# Heavy- and light-chain mutations at the helical face of a DUF4928 domain protein

The target is a DUF4928 domain-containing protein from Enterobacteriaceae, and the sequence shown may be only one of its domains. The binder is an antibody Fv, a heavy-chain variable domain paired with a light-chain one. Residues are numbered sequentially along each chain as shown, not by an antibody numbering scheme.

Target sequence: MDREGAFQVGTTAFQVTTAPMEKLISHCIKIKRAGYRPVILTLESKVIAARQLADNVGMSELIAIQAAETFIGNNIEEIAIYDGDKIRESLARLIHLL

Starting design: VH: QVQLVQSGAEVKKPGSSVKVSCKASGGNIDDMIISWVRQAPGQGLEWMGWIAVYFRIKNYAQKFQGRVIITADESSNTAYMELNSLKSEDTAVYYCAKELDESDDDDDDDGVFVLDIWGQGTMVTVSS VL: DIVLTQTPLSLPVSLGDQASISCRSSQSLVYSNGNSNLHWYLQKPGQSPKLLIYKASNRASGVPDRFSGSGSGTDFTLKISRVEAEDLGVYFCSQDTQGGRVTFGAGTKLELK

Predicted structure:
């Protein structure tokens, strides 16, 4: 299994993974076509690999790729007060590793 | 080759619900976007919604908002469409369909909801 | 929602005729890259719909080259150069331009005179 979780805020679709793969990029492309903004949240150590996968298909500028550690740090207050169980569940594995 | 096989015909009373299944073979449903389309007898095609299974994103036609629930179960490789508060006007054949997987071009921003593989259809009859 | 208007609604033909079916959209279907999100399906009697043409002019796998699609923006045409018996049925155009929300035309029934 290569997917840790997924959640959505408005038209932004987040995919949380510790192992970014080319198939994840192809799914991001599909959702981009539907008008969603795809965001990959992964471990900081995997960000470069994820960007390389996106570069290989010419999508590096259309898919946001962020370190989950940075995302959690920048949004800790919003995450703590947000009612959505999916955000907390999707990030739980990554939060444990931090 | 991907195939979509749907559950059998159903006869329902007004006010009840129906849940139609769509089992995929020859591929993982996680990799699919499954649309649901219905066709009343002698009528045209009417899109109901889709689910992008990997991202768990759903989009419903406004006409069905609040009455339709589209889901997928990755472990059984099956998508579902549930339609609630049935009326006689909901008598139709219900199809599931998978998107065309060929992106083929580097800047192609379309084709996601081009419906390539269709299930055989499920007749749902709503009568008193 | 985007409305697709097909003409004619019924098209009687003889085998071997050329046939032409029109689909007009209430709004432009052109994406920023110039492609038009207009697709064509054939539904033969008693069968599920089958994809014929996608993105206005691309034939789906296995579709004979007597089928061709053309048009851009709001006006689209499906042509059959020589109608065969297996081409009879109802043709639907569809679009998915507004955030993946799909609409269909009402259909054009291709039938023998």
């Amino acid at each position: 299994m290569d997917r840790e979780g997924a959640f959505q805020v408005g038209t932004t679709a987040f995919q949380v993974t510790t192992a970014p793969m080319e198939k994840l990029i192809s799914h991001c492309i599909k959702i981009k076509r539907a008008g969603y903004r795809p965001v990959i949240l992964t471990l900081e150590s995997k960000v470069i690999a994820a960007r390389q996968l996106a570069d290989n298909v010419g999508m590096s500028e259309l898919i946001a790729i962020q370190a989950a550690e940075t995302f959690i740090g920048n949004n800790i207050e919003e995450i703590a007060i947000y009612d959505g169980d999916k955000i907390r569940e999707s990030l739980a594995r990554l939060i444990h590793l931090l | 080759q991907v195939q979509l096989v749907q559950s059998g015909a159903e006869v329902k009373k007004p006010g009840s619900s129906v849940k139609v299944s769509c089992k995929a073979s020859g591929g993982n449903i996680d990799d699919m976007i499954i649309s649901w389309v219905r066709q009343a007898p002698g009528q045209g095609l009417e899109w109901m919604g889709w689910i992008a299974v990997y991202f768990r994103i759903k989009n419903y036609a406004q006409k069905f908002q609040g009455r339709v629930i589209i889901t997928a179960d990755e472990s059984s490789n099956t998508a579902y469409m549930e339609l609630n508060s049935l009326k006689s006007e909901d008598t139709a054949v219900y199809y599931c369909a998978k998107e065309l997987d060929e992106s083929d071009d580097d800047d192609d921003d379309d084709g996601v909801f081009v419906l390539d593989i269709w299930g055989q259809g499920t007749m749902v009859t709503v009568s008193s | 929602d985007i409305v697709l208007t097909q003409t004619p609604l019924s098209l009687p033909v003889s085998l071997g005729d050329q046939a032409s079916i029109s689909c007009r959209s209430s709004q432009s279907l052109v994406y920023s890259n110039g492609n038009s999100n207009l697709h064509w399906y054939l539904q033969k009697p008693g069968q599920s719909p089958k994809l014929l043409i996608y993105k206005a002019s691309n034939r789906a796998s296995g579709v004979p080259d007597r089928f061709s699609g053309s048009g851009s923006g709001t006006d689209f045409t499906l042509k059959i150069s020589r109608v065969e018996a297996e081409d009879l049925g109802v043709y639907f155009c569809s679009q998915d331009t507004q955030g993946g929300r799909v609409t269909f035309g009402a259909g054009t029934k291709l039938e023998l005179k």

Structures and outcomes alike are computed from a structural model; they are likely, but no experiment has verified them.

The site centres on a target helix running from E22 to A34, flanked by strand residues such as A13, Q15 and P38 and by the loop residue Y36. It is mixed in character: K23, K30 and R33 supply positive charge, while A13, C28, I31 and Y36 offer a largely nonpolar surface. In the starting model, heavy-chain D31, E99 and D101 pair with the target's lysines, and heavy-chain F55 and I57 cover the nonpolar part. Each variant below is compared with the working design, the best found so far.

1. Relative to the working design, heavy-chain D31G and I57N together are predicted to weaken the association with the target greatly. In CDR-H1, D31 forms a salt bridge with target K23 and a backbone hydrogen bond to K30; in CDR-H2, I57 packs against A13, I31 and Y36. The model finds no trustworthy placement for either new residue. Glycine removes an acid facing a lysine and asparagine puts a polar group among nonpolar neighbours, so either could plausibly contribute, and the pair cannot be separated. The working design is unchanged.

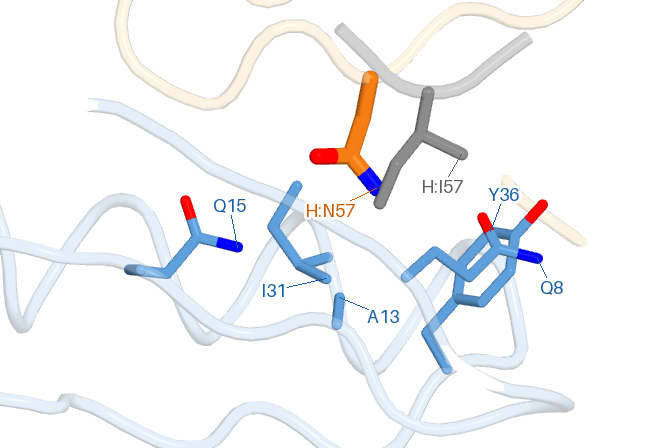
Close-up of heavy-chain I57N, with the old side chain in gray, the new one in orange and target residues Q8, A13, Q15, I31 and Y36 in blue. Here and below, any dashes link polar atoms that lie close in one sampled model; a bond that most other predictions lack is treated as absent in the text.

2. The variant carrying heavy-chain Y54H and D110T shows improved predicted binding to the target. Y54, in CDR-H2, packs against target R3, L24 and H27 and makes a backbone hydrogen bond to R3. H54 instead hydrogen-bonds to Q15 and H27 and packs on H27 alone. In CDR-H3, position 110 stays at the margin of R33 throughout. The polar histidine ring may suit Q15 and H27, although D110T arrives with it and could share the credit. Both mutations enter the working design.

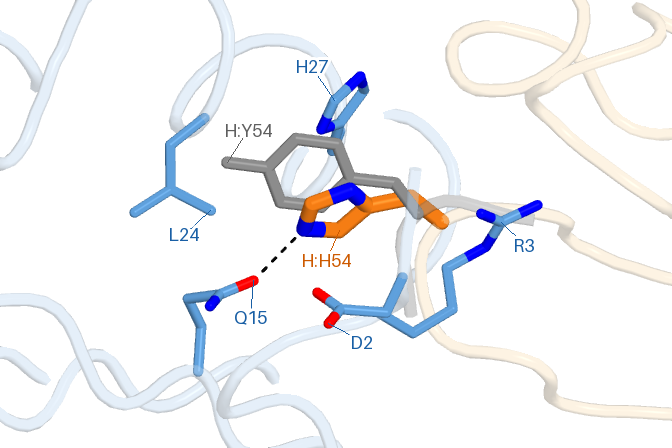
Close-up of heavy-chain Y54H with target residues D2, R3, Q15, L24 and H27.

3. In the variant with heavy-chain I57L and light-chain Q98V, the interaction with the target is predicted to be weakened. L57 keeps every neighbour of I57, namely target Q8, A13, I31 and Y36, and light-chain position 98, in CDR-L3, has no lasting contact before or after. The modelled pose does shift: heavy-chain D31 loses its hydrogen bonds to H27 and K30, while F55 gains packing on Q15. These contacts do not clearly explain the decline. Neither mutation is kept.

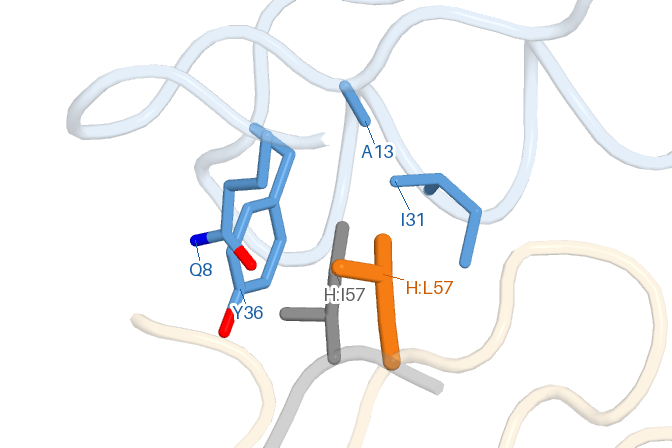
Close-up of heavy-chain I57L with target residues Q8, A13, I31 and Y36.

4. On the matter of heavy-chain F55G with D101N, predicted binding suffers. F55, in CDR-H2, packs against target A13, H27, C28 and I31, whereas D101, in CDR-H3, lies only at the edge of K30. The variant has no reliable modelled pose, so its new contacts cannot be read. Glycine has no side chain with which to replace the phenylalanine's nonpolar coverage, which is a likely cause, though D101N is present too. The working design stands.

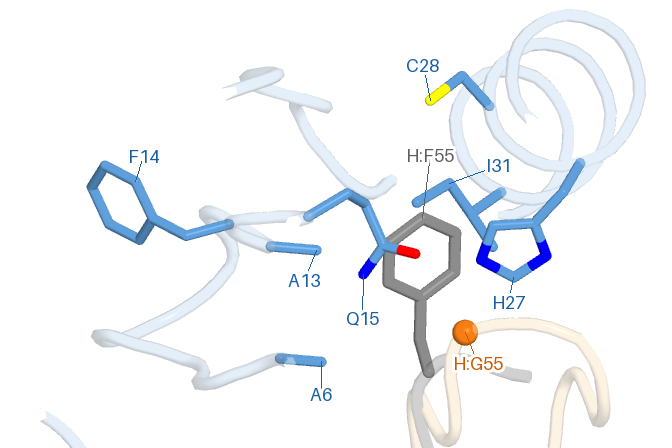
Close-up of heavy-chain F55G with target residues A6, A13, F14, Q15, H27, C28 and I31.

5. Introduce heavy-chain D101N and D109S, both in CDR-H3, and what you get is essentially no predicted shift in binding. N101 hydrogen-bonds to target K30, while position 109 gives up a marginal approach to R33. Heavy-chain I33 also loses its packing on K30, and E74 its packing on R3. An amide can still hydrogen-bond to lysine, which may compensate for the lost charge. That D101N is tolerated here makes F55G the likelier culprit in the previous variant. Neither mutation is carried forward.

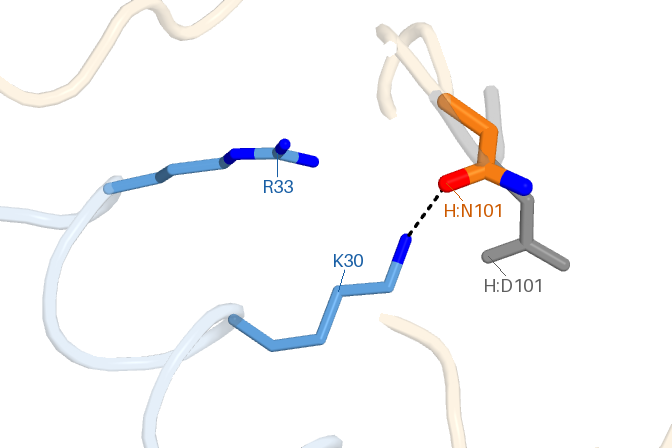
Close-up of heavy-chain D101N with target residues K30 and R33.

6. Relative to the working design, heavy-chain D30N and R56N are predicted to leave the association with the target about the same. D30, in CDR-H1, forms a salt bridge with target R3; N30 hydrogen-bonds to E4 instead. R56, in CDR-H2, packs on R3 but sits close to the like charges of R3 and K86, and N56 makes no lasting contact. As the pose shifts, D31 loses its polar contacts with K23, H27 and K30, while F55 gains Q15 and L24. Relief from like charge may offset some of the losses. The working design is retained.

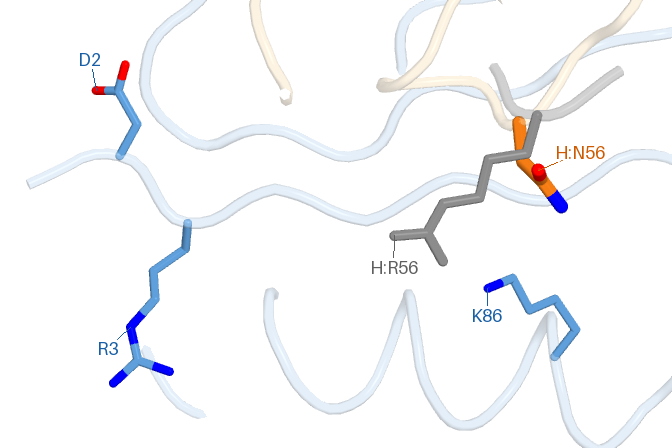
Close-up of heavy-chain R56N with target residues D2, R3 and K86.

7. The variant with heavy-chain D30N, I57V and E99D shows improved predicted binding to the target. N30 packs on target R3 without the former salt bridge. V57 keeps I31 and Y36 but gives up Q8 and A13, and D99, in CDR-H3, preserves the salt bridge of E99 with K30. The pose shifts again: D31 exchanges its polar contacts for packing on K23, I33 gains H27 and H54 gains L24. At 99 the acid facing K30 is conserved, which probably explains why that change is tolerated; the source of the gain cannot be assigned to one mutation. All three are carried forward.

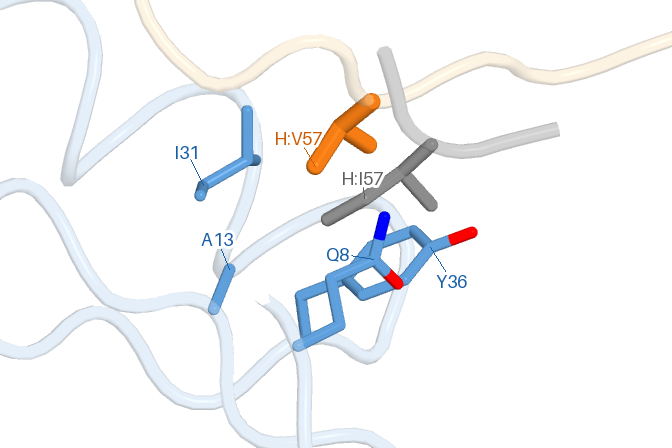
Close-up of heavy-chain I57V with target residues Q8, A13, I31 and Y36.

8. In the variant with heavy-chain N30D and H54Y, the interaction with the target is predicted to be broadly preserved. Both mutations restore starting residues. D30 recovers its salt bridge with target R3, and Y54 expands its packing from L24 alone to R3, Q15, L24 and H27, with a backbone hydrogen bond to Q15. Against this, heavy-chain D101 loses a salt bridge with K23, which may cancel part of the gain. The working design keeps N30 and H54.

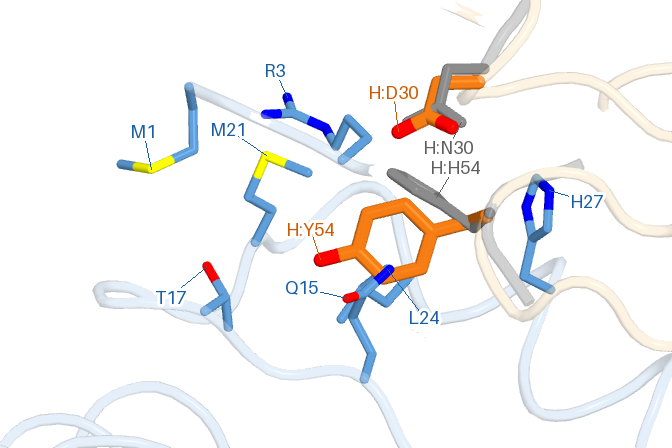
Close-up of heavy-chain H54Y and N30D with target residues M1, R3, Q15, T17, M21, L24 and H27.

9. On the matter of heavy-chain D31E, D106T, D109A and T110W, predicted binding is largely unaffected. E31 forms a salt bridge with target K23, replacing the packing on K23 and the backbone hydrogen bond to H27 made by D31. The three CDR-H3 positions contribute little either way: 106 touches nothing lasting, 109 loses a marginal approach to I29 and M59, and 110 remains marginal. Retention of an acid opposite K23 probably helps to hold binding level. None of the four is adopted.

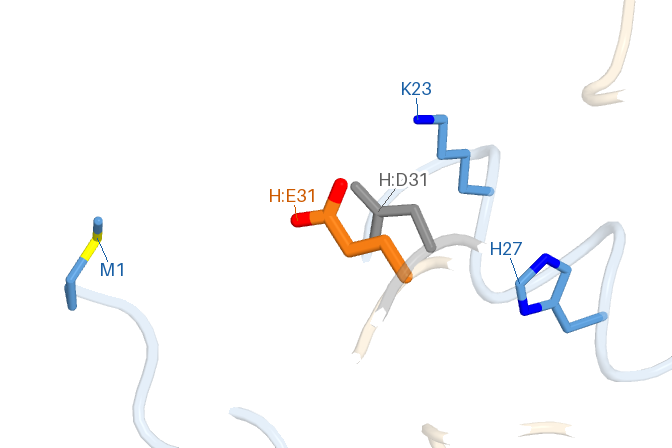
Close-up of heavy-chain D31E with target residues M1, K23 and H27.

10. Introduce heavy-chain F55M and light-chain G100P and what you get is a predicted decline in binding. F55 now packs against target A13, F14, Q15, L24, H27, C28, I31 and P38; M55 retains only Q15, H27, C28 and I31. Light-chain P100, in CDR-L3, gains packing on A34, and heavy-chain E102 gains a hydrogen bond to S26, yet the result is still worse. Methionine is nonpolar but lacks the aromatic ring, and its narrower coverage is the probable cause. The working design is unchanged.

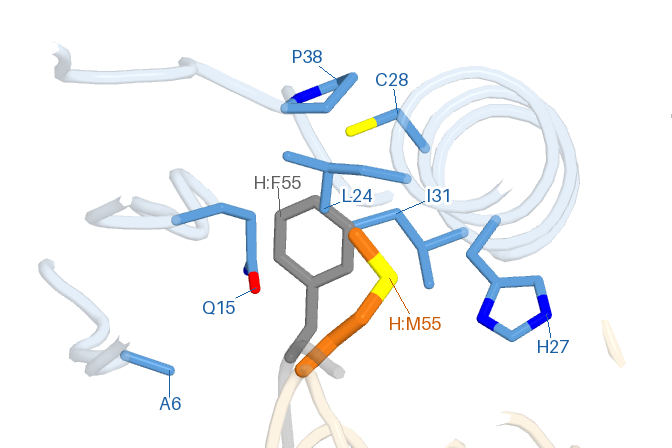
Close-up of heavy-chain F55M with target residues A6, Q15, L24, H27, C28, I31 and P38.

11. Relative to the working design, heavy-chain D106E and G111N are predicted not to alter the association with the target appreciably. Position 106 has no lasting contact as aspartate or glutamate. Position 111, also in CDR-H3, makes a backbone hydrogen bond to target R33 as glycine and as asparagine. Because that bond comes from the backbone, it need not depend on the side chain. Neither mutation is kept.

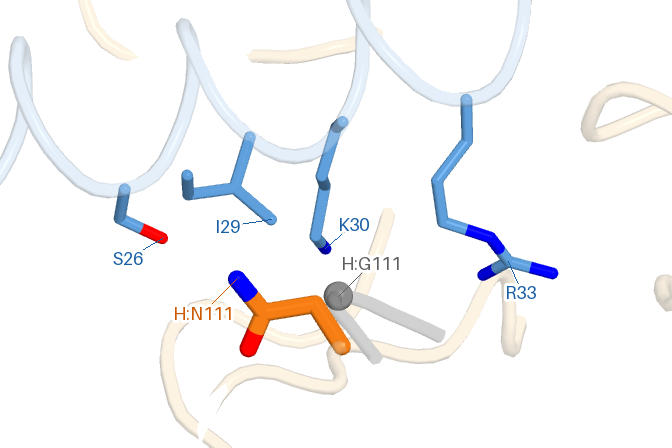
Close-up of heavy-chain G111N with target residues S26, I29, K30 and R33.

12. The variant with heavy-chain R56T, D101S and V112I and light-chain G99W shows greatly reduced predicted binding to the target. Beforehand, R56 lies loosely near target R3, A6 and Q8, D101 forms a salt bridge with K23, V112 makes a backbone hydrogen bond to K30, and light-chain G99 skirts R33 and A34. No dependable pose emerges afterwards. Tryptophan is far larger than the glycine it replaces and may not fit, but four simultaneous changes leave the cause open. The working design stands.

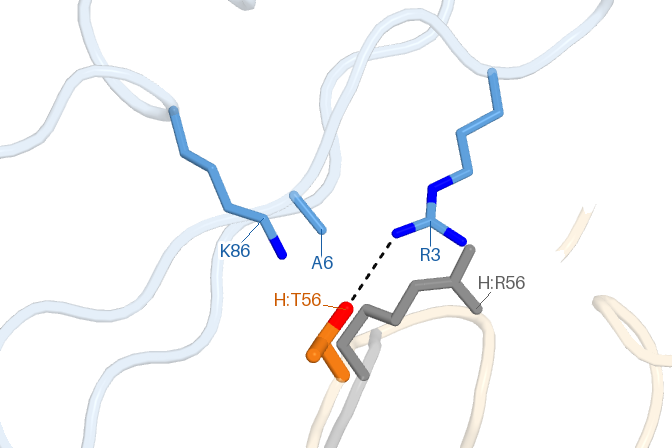
Close-up of heavy-chain R56T with target residues R3, A6 and K86.

13. In the variant with heavy-chain H54V, D105S, D106S and D109N, the interaction with the target is predicted to be strengthened. V54 packs against target Q15, L24 and H27, where H54 reaches only L24. N109 gains a hydrogen bond to S26, while positions 105 and 106 remain without lasting contacts. Valine's nonpolar side chain plausibly suits L24, although the CDR-H3 mutations may also contribute. All four join the working design.

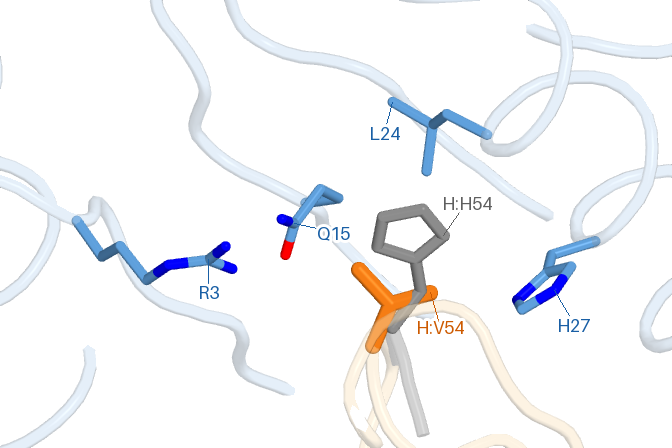
Close-up of heavy-chain H54V with target residues R3, Q15, L24 and H27.

14. On the matter of heavy-chain D31E and light-chain D96L, predicted binding suffers severely. E31 gains a salt bridge with target K23 and keeps its packing there. Light-chain D96, in CDR-L3, holds R33 through a salt bridge and a backbone hydrogen bond; L96 is left with only a marginal approach. The pose shifts, and heavy-chain V57, N109 and V112 lose contacts with I31, S26 and K30 respectively. Since D31E is tolerated in an earlier variant, the loss of negative charge opposite R33 is the likelier cause. Neither mutation is retained.

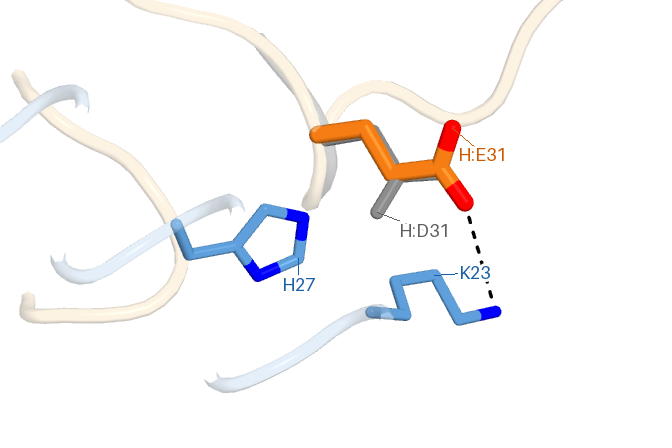
Close-up of heavy-chain D31E, the old binder laid onto the new pose, with target residues K23 and H27.

15. Introduce heavy-chain D104P and V112H and what you get is a predicted improvement in binding. D104, in CDR-H3, has no lasting contact, whereas P104 packs against target S26, I29 and V57. H112 preserves the backbone hydrogen bond of V112 to K30. Nearby, heavy-chain N59 gains A34, E102 gains a backbone hydrogen bond to S26 and S106 gains the target's V57, while N109 loses S26. Nonpolar proline probably suits I29 and V57 better than a charged aspartate, though V112H may share the credit. Both mutations are adopted.

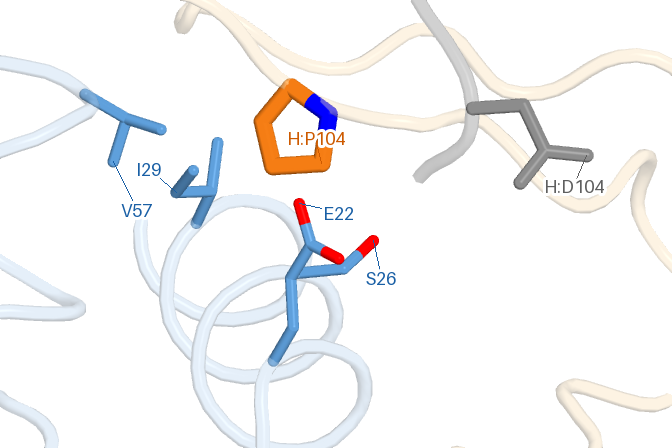
Close-up of heavy-chain D104P, the old binder laid onto the new pose, with target residues E22, S26, I29 and V57.

This last variant is the best overall, and it is predicted to bind far better than the starting design. Confidence in its modelled interface is moderate.

Final design: VH: QVQLVQSGAEVKKPGSSVKVSCKASGGNINDMIISWVRQAPGQGLEWMGWIAVVFRVKNYAQKFQGRVIITADESSNTAYMELNSLKSEDTAVYYCAKDLDESPSSDDNTGHFVLDIWGQGTMVTVSS VL: DIVLTQTPLSLPVSLGDQASISCRSSQSLVYSNGNSNLHWYLQKPGQSPKLLIYKASNRASGVPDRFSGSGSGTDFTLKISRVEAEDLGVYFCSQDTQGGRVTFGAGTKLELK

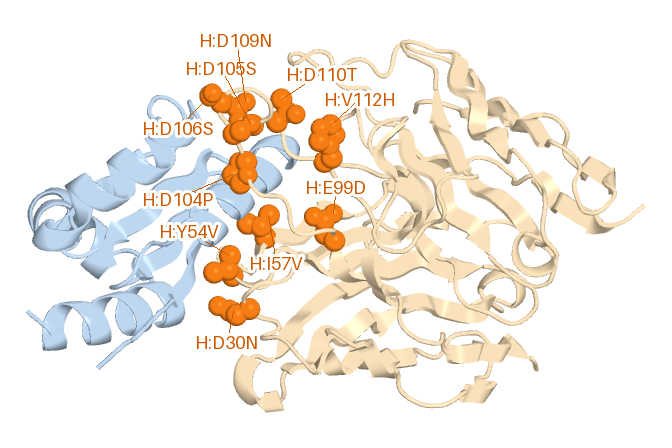
The whole final complex, with the target in pale blue, the binder in pale orange and the side chains that differ from the start as orange spheres.

What the predictions favor is a binder that matches both halves of this site. On the nonpolar side, heavy-chain position 55 needs a large aromatic residue: both glycine and methionine accompany losses. Position 57 favors a compact, branched nonpolar side chain; valine is kept, leucine appears in a weaker variant despite unchanged contacts, and asparagine in a much weaker one. Position 54 is more permissive, with histidine and then valine present in improved variants and tyrosine roughly neutral. Proline at 104 appears to add useful nonpolar contact with I29 and the target's V57.

On the charged side, acids suit the target's basic residues: heavy-chain D31 and D101 toward K23, D99 toward K30, and light-chain D96 toward R33. Glutamate at 31 and asparagine at 101 seem tolerable, whereas replacing light-chain D96 with a nonpolar residue looks costly. Acids at heavy-chain 105 and 106, which touch nothing lasting, appear dispensable. The predictions advise against shrinking F55, placing a polar residue at 57 or discarding the acid at light-chain 96. They also counsel caution with bulk at light-chain 99, where the evidence comes from a single variant with several changes.